Side-chain changes in a minibinder for the mouse autoimmune regulator

Target, the HSR domain of the mouse autoimmune regulator: MAGGDGMLRRLLRLHRTEIAVAIDSAFPLLHALADHDVVPEDKFQETLRLKEKEGCPQAFHALLSWLLTRDSGAILDFWRILFKDYNLERYSRLHSILDGFPKDVD

Starting binder, 91 residues: MSKAEKFEIVKNIFKNTIEEFIKEAKDPEIKRELTELKNLIVRKVDKLKRKGLGEDFKIFFLAFSIFVLSMREGDVRWIEEFRNVLEAIAN

Predicted complex (target, then binder):
């Protein structure tokens, strides 16, 4: 067992469902993840197909489950992209993960 | 209050929280590890301010919040895990 279950991976596992249910549209999160090479093209298309078949929260739950199998760099990049202002504005329910975060520090 | 003053207040809150854990720790090795972590927090928070790394600061906040809860439950294994997050951000 390598020491690869870092805190950010554990946090993603903990919040996986909460994040997924907040994502009610693939754009812009999925496209940003693809732009930054966190999600390869085949996974991008698979997620879009699953979204059409099962709905967006289910597709993102599956995508995040796949992401949990990726390396630590991919997990870190996911958190960076998730917390970009345009994602936090589009998916306002994500603010619950940051409950207590001091405003006006950015 | 200026953005810089708010940042210093937040930094001091993180520092003071770690100092409370240092005071409460009975194991000298845990005290040493927490002291090193405190110094690392101060350096990384200062770097986040200089570089304007808002996403990394949110990651820091999320990780710190869970770390604090874990320490209050007596789970010191999270000291290393939190250090690893600090080493990965604000580079």

The target site combines a greasy helical surface (M7, L8, L11, W79, F83, I97, L98), a basic edge (R80, K84) and an aspartate-rich tail (D99 to D106). Binder helix 3 crosses the middle, helix 1 meets the tail, and helix 4 covers target M7. Nothing here has been assayed: structures and binding effects alike are computed. Each mutant is built on the template, meaning the best design so far, and compared with it.

1. Q: True or false: K3H, E55R and I89R together strengthen binding. A: False; predicted binding is far weaker, and the template stays. Binder E55 originally forms a salt bridge with target K84, and both E55 and I89 lie by target R80. Arginines there plausibly repel this basic edge, but the mutant cannot be placed reliably, so its contacts are unknown.

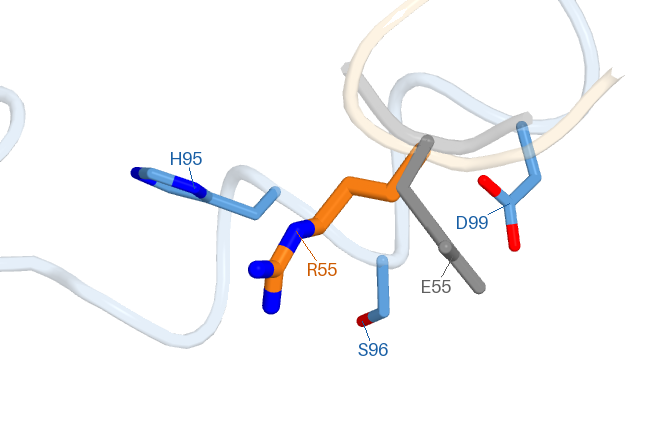
E55R with target H95, S96 and D99, the old binder overlaid on the new pose; the old side chain is gray, the new one orange and the target residues blue. In every panel, a dashed line is a polar contact in that particular model; the text follows the consensus of the predictions, so the two can differ.

2. Q: Are M1P, K3R and S65K likely to make the binder stickier? A: Yes, it is predicted to be stickier, and this mutant becomes the template. Binder S65 has no lasting contact, whereas the longer K65 hydrogen-bonds to the backbone of target I97 and D99. Binder R3 keeps the bond to target D106's backbone, and position 1 stays unengaged. The lysine's reach is an appealing explanation, though it is not tested alone.

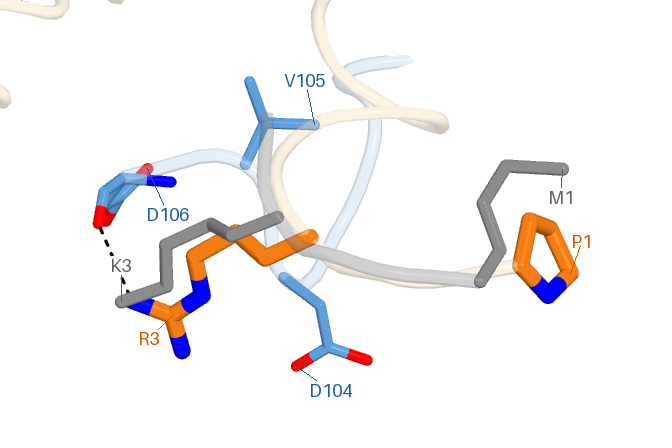
K3R and M1P with target D104, V105 and D106.

3. Q: Would K6Q, L48M and W78A be expected to raise or lower binding? A: Raise it slightly, by prediction, so all three carry forward. Binder Q6 rests against target D104 in place of a salt bridge, and M48 makes no steady contact. Shrinking binder W78 gives up most of its contact with target M7 and R10, but binder E81 now pairs with R10, perhaps because the bulky ring is gone.

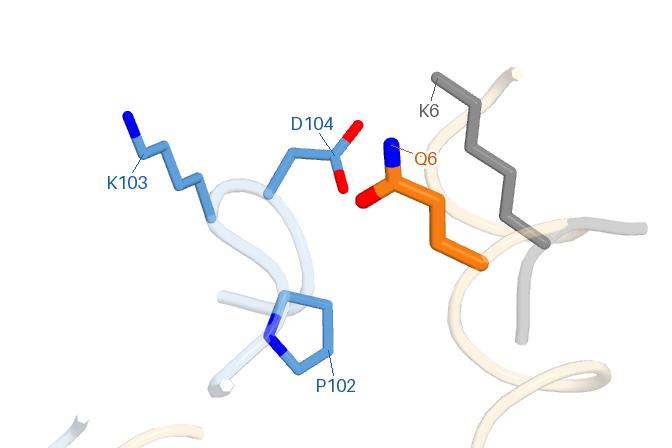
K6Q with target P102, K103 and D104.

4. Q: What is the call on Q6K, K58M and F61Y: keep, cut or indifferent? A: Indifferent; modelled binding is flat, and the template stands. Binder M58 preserves the lysine's packing against target F83, L88, L98 and F101 but loses its salt bridge to D106. Binder Y61 and K6 add hydrogen bonds to the backbone of the target's tail, while binder F7 and F57 leave target V105. Gains and losses may cancel.

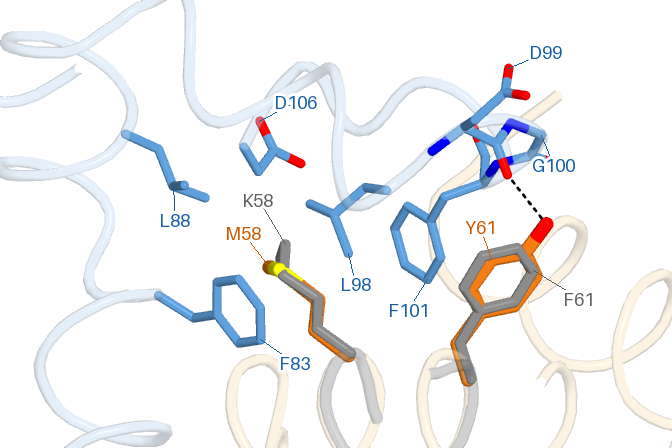
K58M and F61Y with target F83, L88, L98 to F101, and D106.

5. Q: Do R50K and K58M push affinity up or down? A: Neither way, the prediction suggests, so neither is kept. Binder position 50 has no steady contact before or after, and M58 again holds the same hydrophobic neighbours without the bridge to target D106. This suggests that the lysine's hydrocarbon stem matters more than its charged tip.

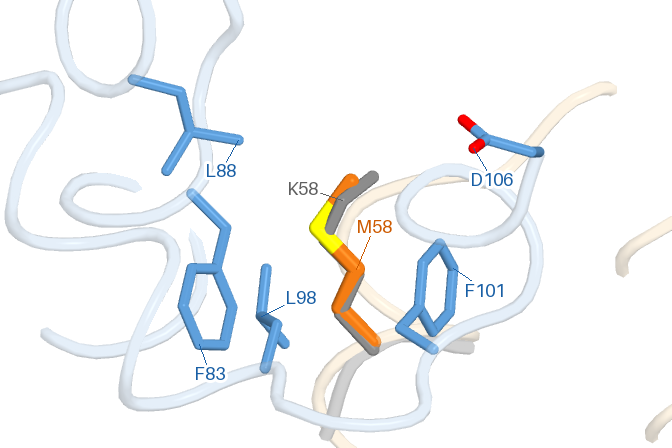
K58M with target F83, L88, L98, F101 and D106.

6. Q: Is the mutant with K58I and F61K a stronger binder? A: No, it is computed to bind about as well, and the template remains. Shorter, branched I58 retains only target F83. Binder K61 takes over the salt bridge to target D106 while still leaning on F101, which may compensate.

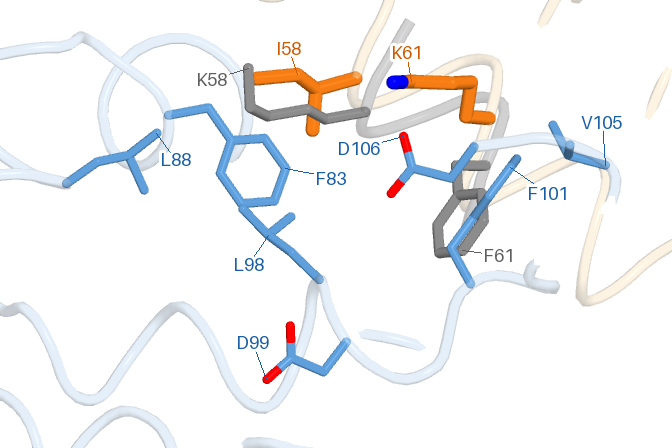
K58I and F61K with target F83, L88, L98, F101 and D106.

7. Q: True or false: Q6R with K58I strengthens binding. A: False; predicted binding is essentially unchanged, and both are dropped. Binder R6 lies against target D104, as the glutamine does. Binder I58 reaches target F83 and F101 but gives up L88, L98 and D106. Small gains elsewhere, such as binder V10 meeting target V105, may offset this.

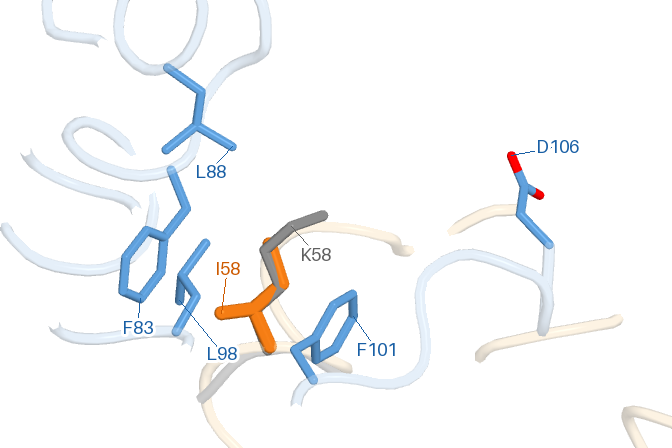
K58I with target F83, L88, L98, F101 and D106.

8. Q: Are I59L, K65L and F82L likely to make the binder stickier? A: No, it is predicted to be far less sticky, and the template stays. Binder L59 keeps target L8, W79 and F83 but loses R80. Binder L65 has no side-chain donor to bond with target D99's backbone, while L82 still meets target M7. The lost bond and the altered shape at central position 59 are both plausible causes, which this mutant cannot separate.

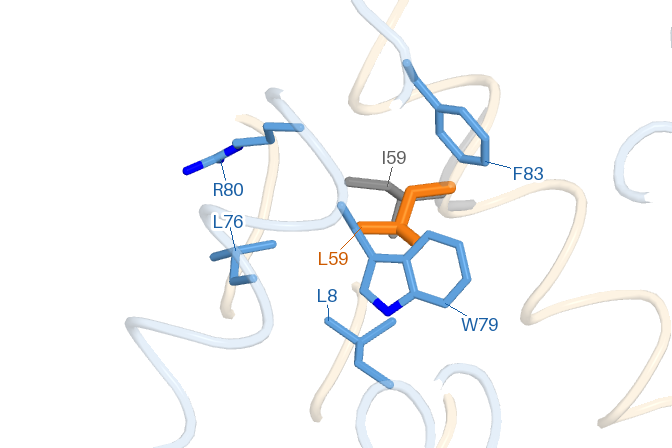
I59L with target L8, L76, W79, R80 and F83.

9. Q: Relative to the template, would R3H and E55G raise or lower binding? A: Lower it, by prediction, so they are discarded. Binder H3 gains backbone hydrogen bonds along the target's tail, but G55 gives up the glutamate's packing against target R80, F83 and K84. Glycine also tends to destabilize helices, making it the likelier culprit.

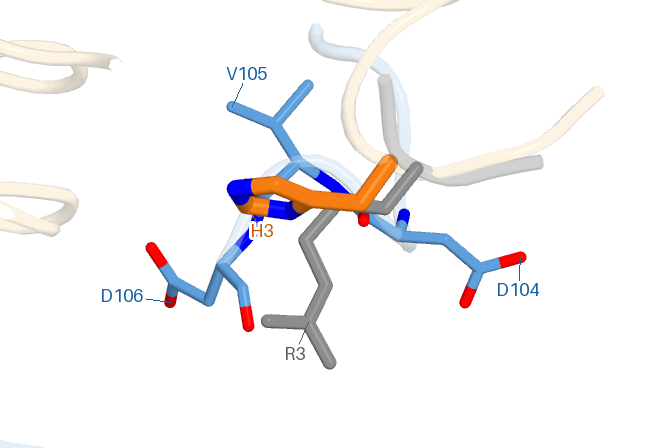
R3H with target D104, V105 and D106.

10. Q: Keep, cut or indifferent on Q6K, F57L and K65Q? A: Indifferent; computed binding is flat, leaving the template in place. Binder K6 restores the salt bridge to target D104, while L57 keeps target F101 but loses V105. Binder Q65 still bonds to target D99's backbone, suggesting that a neutral donor can serve here.

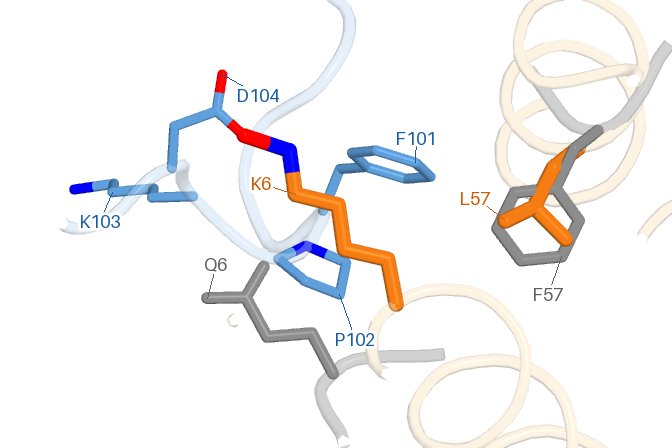
Q6K and F57L with target F101 to D104, the old binder overlaid on the new pose.

11. Q: Which way do Q6E, I66L and L86V move affinity? A: In neither direction, as modelled, so none carries forward. Binder L66 extends from target L11 to M7 and R10, and position 86 has no steady contact. Binder E6 only grazes target K103 and D104, possibly repelled by the aspartate. The broader packing brings no evident net benefit.

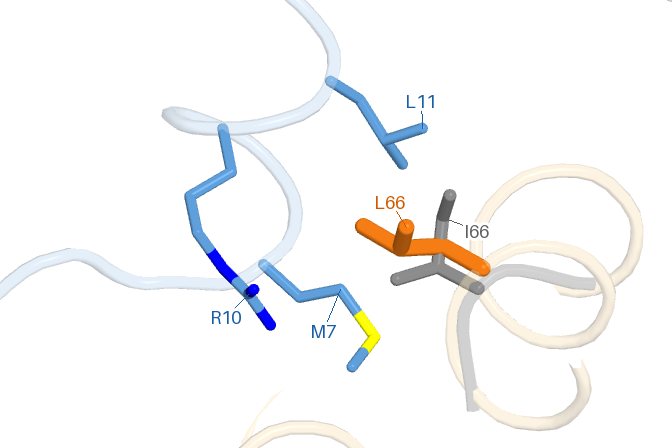
I66L with target M7, R10 and L11.

12. Q: Do Q6K, K58M and I59V give a stronger binder? A: No, predicted binding is about equal, and the template holds. Binder K6 bonds to target K103's backbone, and M58 packs as in earlier mutants. Binder V59 keeps target L8, W79 and F83 and trades R80 for L76. Since valine also loses R80, that loss alone seems unlikely to explain mutant 8; branching next to the backbone, shared by valine and isoleucine, may suit this spot.

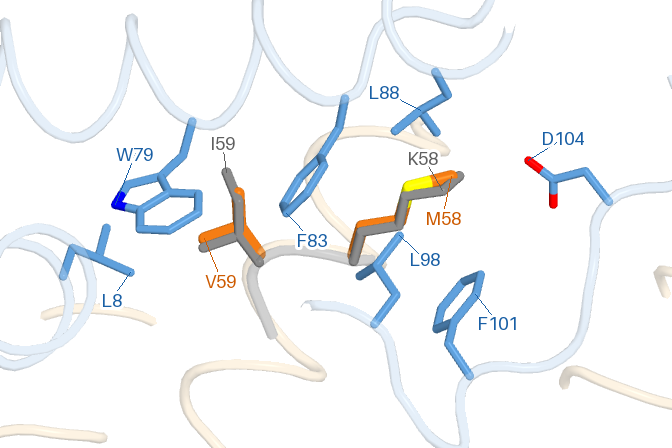
K58M and I59V with target L8, W79, F83, L88, L98 and F101.

13. Q: True or false: G54M with R77D strengthens binding. A: True; predicted binding improves, giving a new template. Binder G54 only brushes target D106, M54 only brushes target F101, and position 77 makes no steady contact, so the contacts explain little. Replacing glycine may steady helix 3, though either change could contribute.

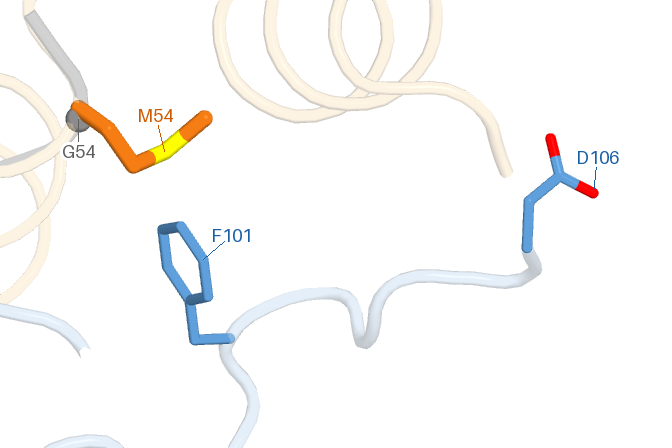
G54M with target F101 and D106.

14. Q: Are S2V, I66S and F82I likely to make the binder stickier? A: Yes, slightly stickier by prediction, and all three join the template. Binder V2 settles against target V105, which the serine only skims, and binder Q6 gains a bond to target P102's backbone. Binder S66 still meets target L11, while I82 draws back from target M7. A better hold on the tail may outweigh that loss.

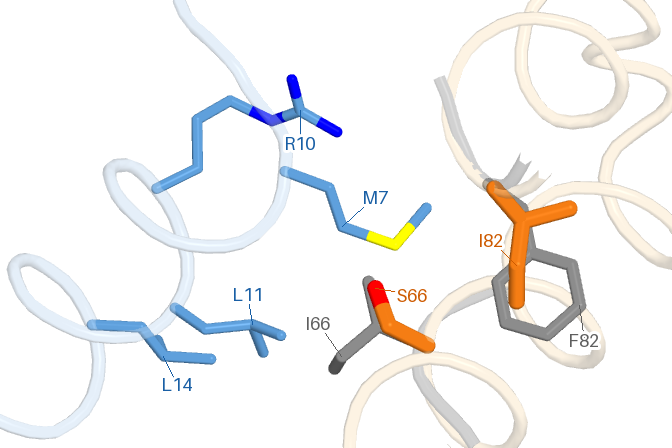
I66S and F82I with target M7, R10, L11 and L14.

15. Q: Would K58M and A63S be expected to raise or lower binding? A: Neither; modelled binding is about the same, and the template stays. Binder M58 preserves the packing but loses the lysine's salt bridge, now with target D85. Binder S63, like the alanine, only skims the surface around target M7 and L11. Charge at position 58 again appears dispensable.

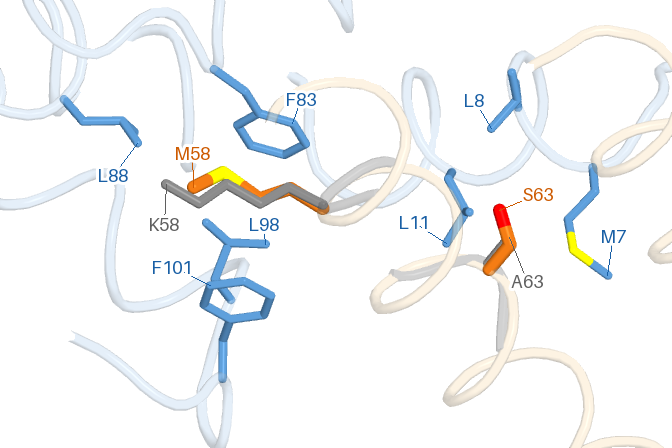
K58M and A63S with target M7, L8, L11, F83, L88, L98 and F101.

The best design is mutant 14, predicted to bind far better than the start. It carries M1P, S2V, K3R, K6Q, L48M, G54M, S65K, I66S, R77D, W78A and F82I.

Its sequence: PVRAEQFEIVKNIFKNTIEEFIKEAKDPEIKRELTELKNLIVRKVDKMKRKGLMEDFKIFFLAFKSFVLSMREGDVDAIEEIRNVLEAIAN

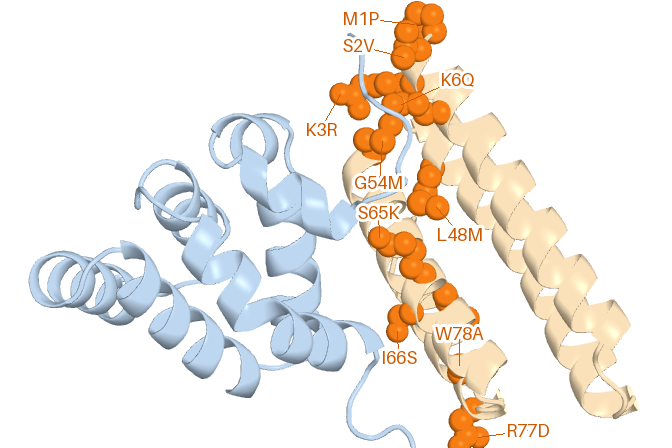
The final complex, with the target pale blue, the binder pale orange and side chains that differ from the start as orange spheres.

What does this target want? Every mutant combines changes, so preferences at single positions are inferences. The predictions favor a hydrophobic face on binder helix 3: isoleucine or valine at 59 and leucine at 62 against target W79 and F83, with positions 57, 58 and 61 covering target F101. Binder position 58 appears to need a hydrocarbon body more than a charge.

Around that core, they favor binder E55 and D56 at the target's basic edge, a long hydrogen-bond donor such as lysine or glutamine at 65, and methionine over glycine at 54. Binder V2, Q6 and V10 hold the tail, though position 6 tolerates several polar residues. Binder R3 and E81 pair with target D85 and R10, respectively, and aromatic rings at binder 78 and 82 seem unnecessary. The predictions disfavor combinations that put arginines by the basic edge, glycine at 55, or leucines at both 59 and 65.